Designing a minibinder against an Acidobacteriota lipocalin-like protein

The binder covers a patch of strands and adjoining loops on its target, a lipocalin-like domain-containing protein from Acidobacteriota. This surface mixes aliphatic side chains and tyrosine rings with polar groups and exposed backbone.

Target sequence: MKRFAALVLSLTATAFAATTPVAGSWKIYGDVNGYPVNESCTFSIDKDNKITGTCSLSNKSYDVTGTLEDTKLTFKHGGEYEGQALILTWVGTMAEDGSLAGTIDVQPLGYPGTFTAKKAEEDKPKADDKPAAAQ

Starting binder, 67 residues: SYAEEYAKEIRRLADEEDDFDRAQELLEEMRERNADGDEEDQQEFFFIYLFLLFEIKRKASKRRKSQ

The binder's third helix supplies most of the contacts, lying across the target's Val32, Tyr35, Leu57, Tyr81 and Leu86 and reaching the loop at Pro108 and Leu109. Its second helix meets the target's Tyr35, and its first forms a salt bridge with Glu82. All structures and outcomes here come from computation, and none has been measured in an experiment. Each trial mutates the template, meaning the best binder so far, and is compared with it.

Trial 1. Q42W+F45R weakens the modelled interaction. In the template, the binder's Gln42 hydrogen-bonds through its backbone to the target's Tyr35, a ring that Phe45 only grazes. The variant cannot be placed reliably, so its contacts are unknown. A bulky indole or a new charge may be awkward beside this tyrosine, but the trial cannot separate the two.

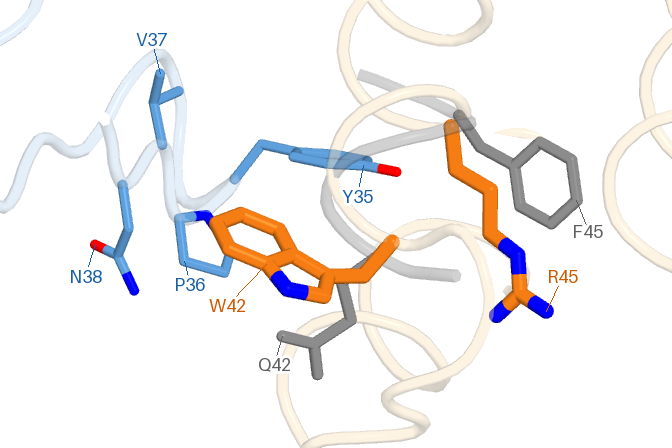
Q42W+F45R near the target's Tyr35, Pro36, Val37 and Asn38, with old side chains gray, new ones orange and target residues blue. Dashes in these pictures mark polar contacts in a single prediction; only those that persist from model to model count as bonds in the text.

Trial 2. With F46M+F54V, the modelled interaction gets weaker. The binder's Phe46 lies against the target's Val32, Tyr35, Val37 and Leu88, while Phe54 covers Pro108 and Leu109. No dependable pose emerges for the variant. Both replacements are still hydrophobic, which suggests that at least one site needs the breadth of a ring.

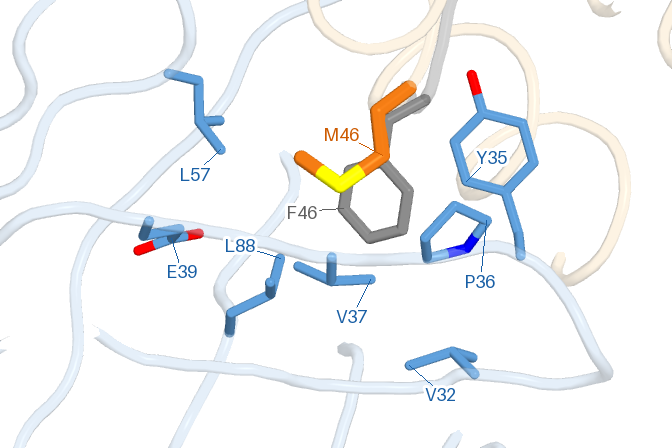
F46M among the target's Val32, Tyr35, Val37 and Leu88.

Trial 3. F47L+L50F+L53M makes the modelled interaction much weaker. These binder positions span the middle of the interface: Phe47 meets the target's Leu57, Tyr62, Gly79, Leu86 and Leu88, Leu50 meets Val32, Leu86 and Val106, and Leu53 meets Asn33 and Tyr111. The variant's placement is uncertain. Moving a ring from position 47 to 50 could leave a gap at one site and crowd the other.

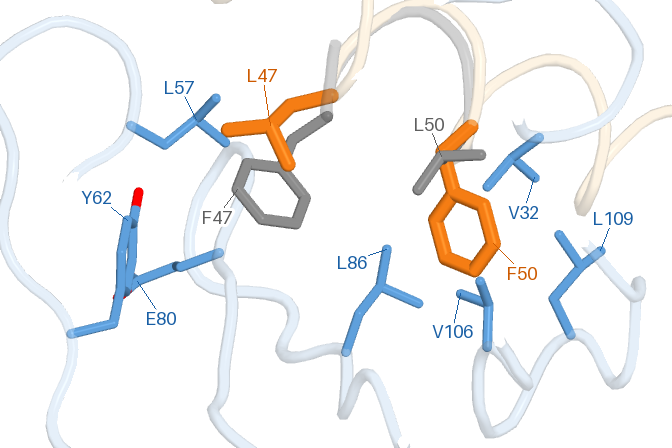
F47L+L50F laid onto the template's pose, near the target's Val32, Leu57, Tyr62, Leu86 and Val106.

Trial 4. F45Y+F54Y strengthens the modelled interaction. The binder's Tyr45 still only brushes the target's Tyr35, and Tyr54 keeps the packing on Pro108 and Leu109. Elsewhere, the binder's Lys57 gains a hydrogen bond to the target's Tyr111. Tyrosine preserves the ring and adds a hydroxyl, which plausibly suits partly exposed positions. Both mutations enter the template.

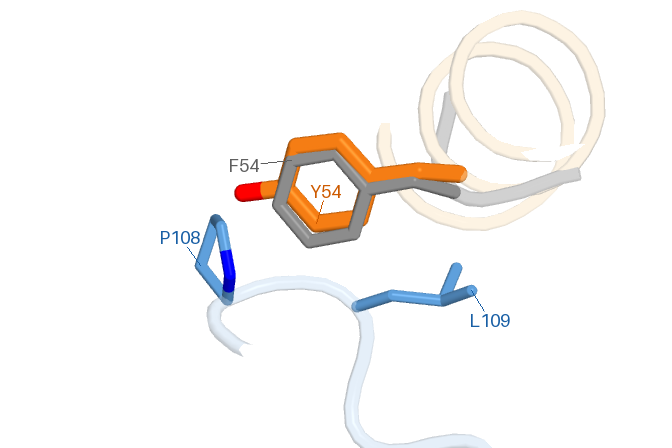
F54Y beside the target's Pro108 and Leu109.

Trial 5. The modelled interaction gets weaker with Y45I+I48L. The template's Tyr45 has only a light touch on the target's Tyr35, and Ile48 rests on Tyr81. The variant has no trustworthy pose. Losing the ring at 45 or shifting the branch point at 48 could be responsible, but the contacts do not settle which.

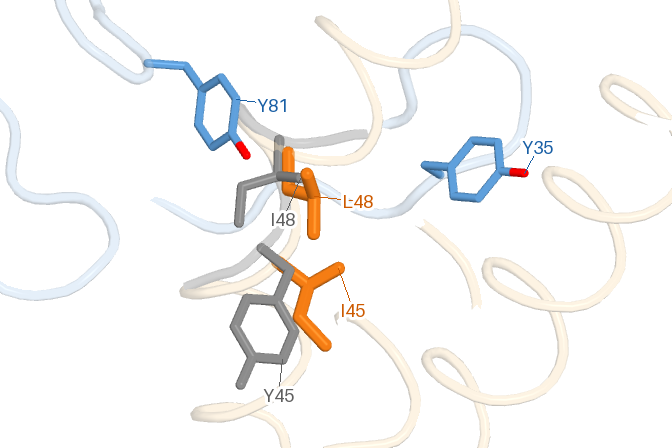
Y45I+I48L with the target's Tyr35 and Tyr81.

Trial 6. Q42L+Q43H also gives a weaker modelled interaction. The template's Gln42 packs against the target's Tyr35 and Pro36. Its Gln43 hydrogen-bonds to the backbone of Pro36 and Asn38 while lying against Val37, Asn38 and Leu57. Where the variant sits is unclear. A shorter, stiffer histidine may fail to reach the backbone groups that glutamine finds.

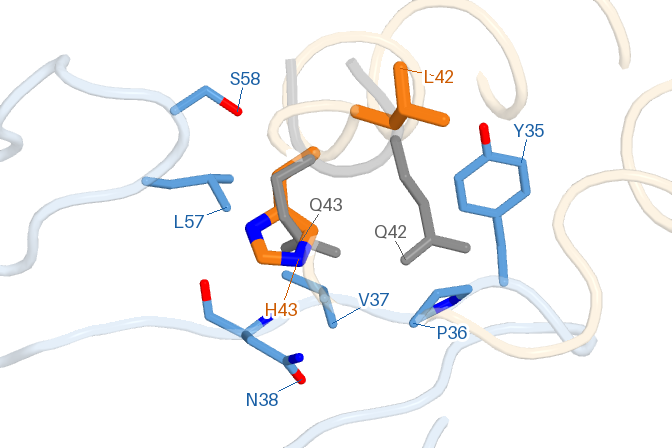
Q42L+Q43H along the target's Tyr35, Pro36, Val37, Asn38 and Leu57.

Trial 7. E44Y+F51W weakens the modelled interaction sharply. The binder's Glu44 scarcely reaches the target's Ser58, whereas Phe51 sits against Tyr81 and Gln84. With both side chains enlarged, the prediction finds no convincing arrangement. Tryptophan may be too large for its site, although the new tyrosine could contribute too.

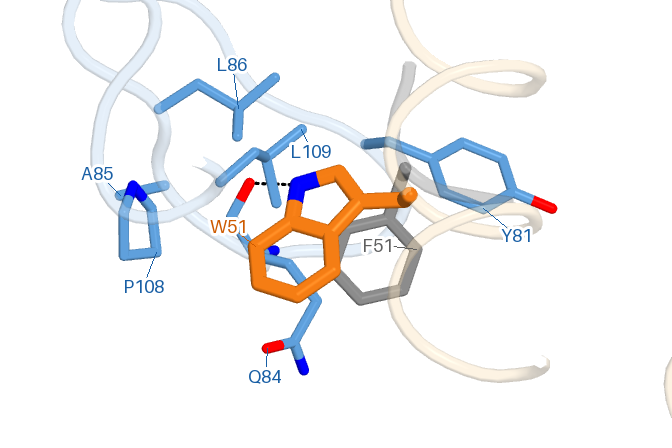
F51W near the target's Tyr81, Gln84 and Leu86.

Trial 8. Under E40Q+Q43D, the modelled interaction gets weaker. Binder position 40 loses its faint contact with the target's Ser58 and Asn59. Asp43 lies against Leu57 and Ser58, but lacks glutamine's hydrogen bonds to the backbone of Pro36 and Asn38. Aspartate is shorter, and its carboxylate cannot donate a hydrogen bond to a carbonyl, which is a likely reason for the loss.

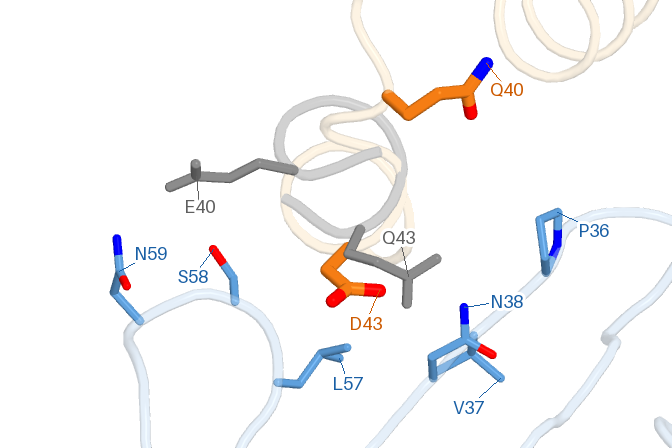
E40Q+Q43D near the target's Pro36, Asn38, Leu57, Ser58 and Asn59.

Trial 9. E44K+I48M+F51Y yields a stronger modelled interaction. The partners stay the same: the binder's Lys44 skims the target's Ser58, Met48 rests on Tyr81, and Tyr51 meets Tyr81 and Gln84. Flexible methionine may settle better against the target's ring, and tyrosine may suit the polar neighborhood of Gln84. No single mutation can be credited, and all three are carried forward.

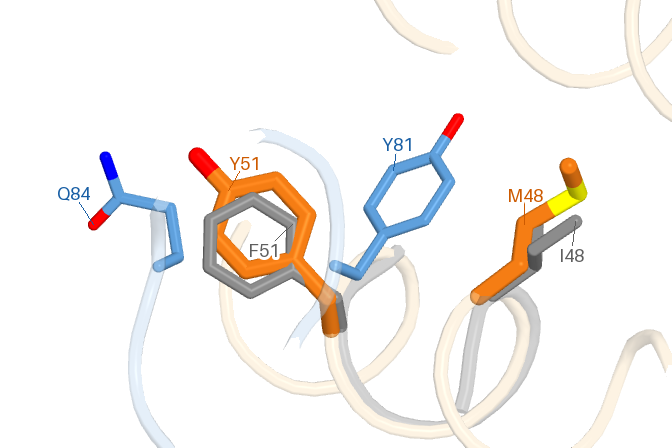
I48M+F51Y against the target's Tyr81 and Gln84.

Trial 10. E40M+F47Y leaves the modelled interaction far weaker. The binder's Glu40 is peripheral, near the target's Ser58 and Asn59, but Phe47 occupies the largely nonpolar patch around Leu57, Tyr62 and Leu86. The variant's pose is unreliable. A hydroxyl here may be buried without a partner. Together with trial 3, this suggests a close fit for phenylalanine, though neither trial changes it alone.

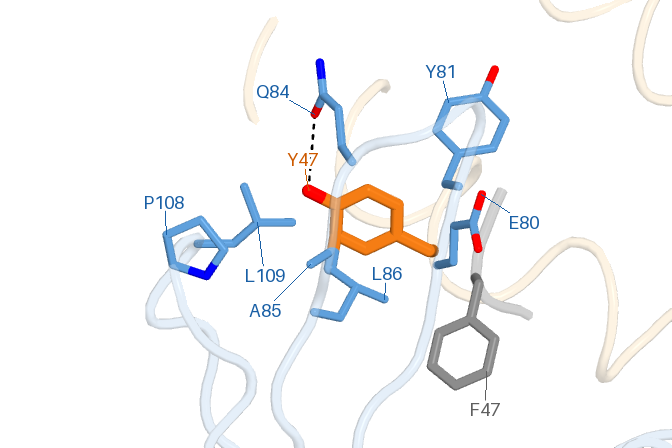
F47Y with the target's Glu80, Tyr81, Gln84 and Leu86.

Trial 11. With E28N+S61E, the modelled interaction gets stronger. Neither binder position, 28 in the second helix or 61 in the third, touches the target consistently before or after. The contacts therefore do not explain the gain. Both mutations join the template.

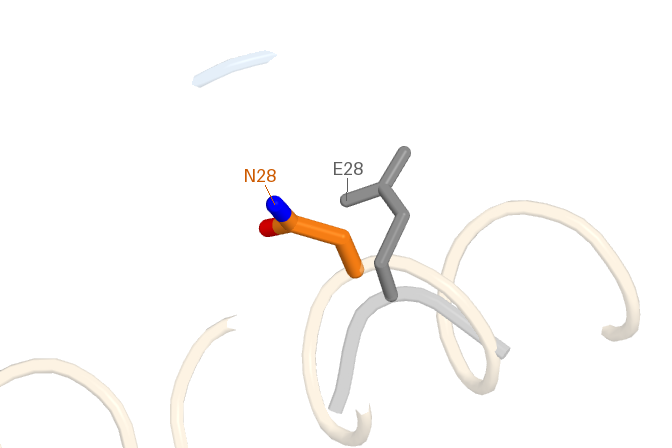
E28N, with no target residue close enough to be drawn.

Trial 12. N34L+S66A makes the modelled interaction much stronger. The binder's Leu34 gives up asparagine's hydrogen bond to the target's Tyr35 but keeps the packing, while Ala66 stays clear of the target, as serine does. The binder's Ala35 now rests on the target's Pro36, and its Glu39 on Asn38. Its Gln43 gains a hydrogen bond to the backbone of Ser58, losing the one to Pro36 and its packing on Val37 and Asn38. A nonpolar cover for the tyrosine may let the helices seat better, though alanine could also help by stabilizing the third helix. Both mutations are kept.

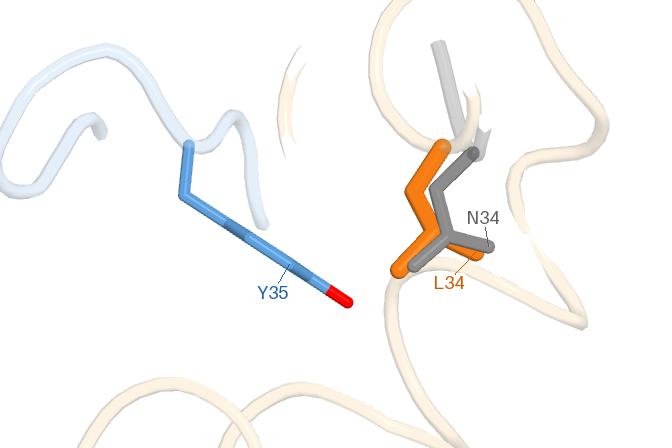
N34L beside the target's Tyr35.

Trial 13. R31V+Y49L produces a far weaker modelled interaction. The template's Arg31 hydrogen-bonds to the backbone of the target's Asn33, and Tyr49 also bonds to that residue. Val31 and Leu49 still touch the target's Tyr35, but neither side chain can form a hydrogen bond. The binder's Leu34 and Ala35 lose their packing, and Gln43 returns to the target's Pro36, Val37 and Asn38. The polar links to Asn33 may help hold the binder in place.

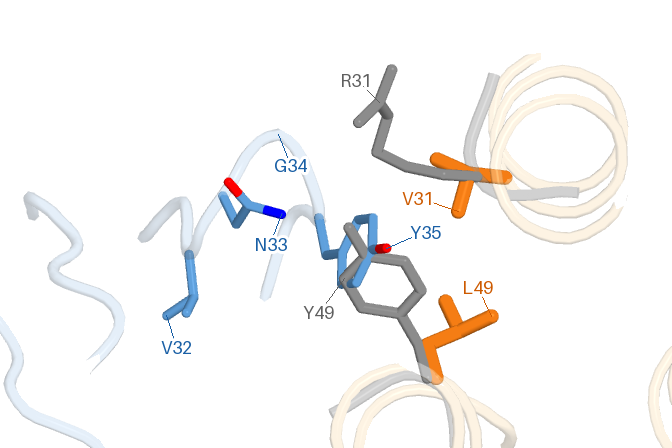
R31V+Y49L near the target's Val32, Asn33, Gly34 and Tyr35.

Trial 14. The modelled interaction weakens greatly with R11F+L34I+L53F. Phenylalanine cannot reproduce the salt bridge from the binder's Arg11 to the target's Glu82. Isoleucine changes the shape offered to the target's Tyr35, and a ring at 53 adds bulk beside Asn33 and Tyr111. With no credible pose for the variant, any of these could be the cause.

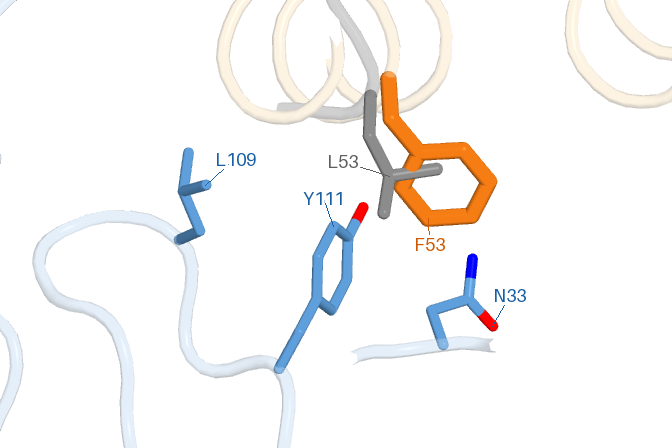
L53F near the target's Asn33, Leu109 and Tyr111.

Trial 15. A35W+Y51A+K57T gives a weaker modelled interaction. The binder's Trp35 still meets the target's Pro36, and Ala51 still meets Tyr81 and Gln84, though a methyl group offers much less surface than a ring. Binder position 57 has no lasting contact in either this template or the variant. The binder's Gln43 shifts from the target's Ser58 toward Pro36, and its Glu39 stops packing on Asn38. Thinner packing at 51 or altered seating around the tryptophan could account for the result.

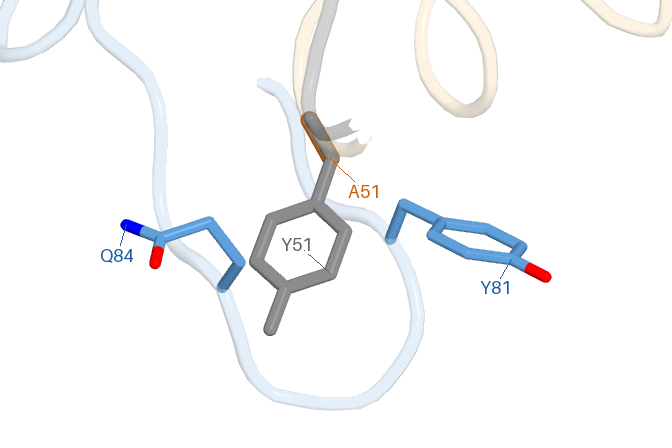
Y51A beside the target's Tyr81 and Gln84.

Trial 16. With R31Y+L50M+Y54L, the modelled interaction gets much weaker. The binder's Tyr31 hydrogen-bonds to the backbone of the target's Gly34 instead of Asn33. Met50 keeps Val32 and reaches Tyr35, but loses leucine's contacts with Leu86, Val106 and Leu109. Leu54 remains on Pro108 and Leu109, without a ring. The binder's Leu34 and Ala35 again lose their packing. The reduced central contact at 50 is a plausible contributor, though it is not isolated.

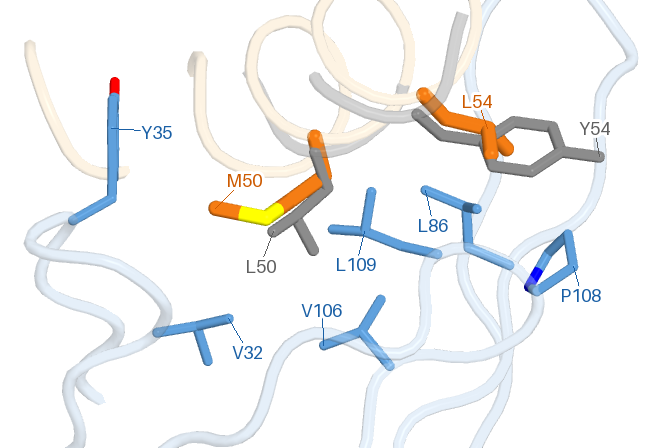
L50M+Y54L among the target's Val32, Tyr35, Leu86, Val106, Pro108 and Leu109.

The best design is the one from trial 12, carrying E28N+N34L+E44K+F45Y+I48M+F51Y+F54Y+S61E+S66A. Its modelled interaction is much stronger than the starting binder's, and its interface is predicted with confidence.

Final binder: SYAEEYAKEIRRLADEEDDFDRAQELLNEMRERLADGDEEDQQKYFFMYLYLLYEIKRKAEKRRKAQ

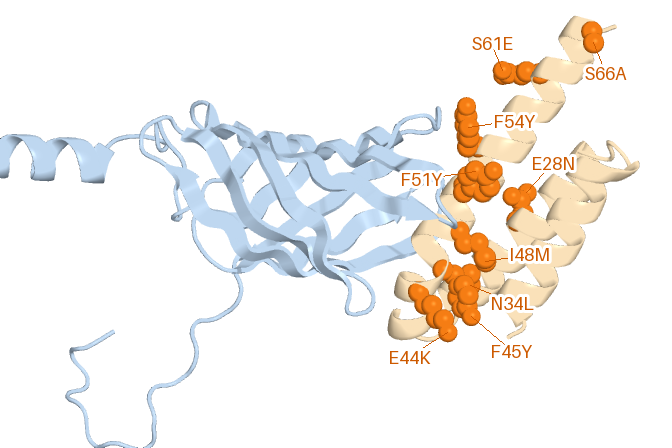
The final complex, with the target pale blue, the binder pale orange and side chains that differ from the start as orange spheres.

Because every trial combines mutations, the preferences at single positions are inferences. At the center, the predictions favor close-fitting nonpolar side chains: the binder's Phe46, Phe47 and Leu50 over the target's Val32, Val37, Leu57, Leu86 and Val106, with Leu53 beside Tyr111. Around that center they favor the binder's Met48 and Tyr51 against the target's Tyr81, Tyr54 over Pro108 and Leu109, and Leu34 on Tyr35, with an aromatic ring nearby at 45.

The predictions also favor long polar side chains at the edges: the binder's Arg31 and Tyr49 for the target's Asn33, Gln43 for the backbone of Asn38 and Ser58, and Arg11 for Glu82. They argue against reshaping the central side chains, adding a hydroxyl at binder position 47, putting tryptophan or alanine at 51, giving up the ring at 54, or replacing those polar links with side chains that cannot make the same bonds.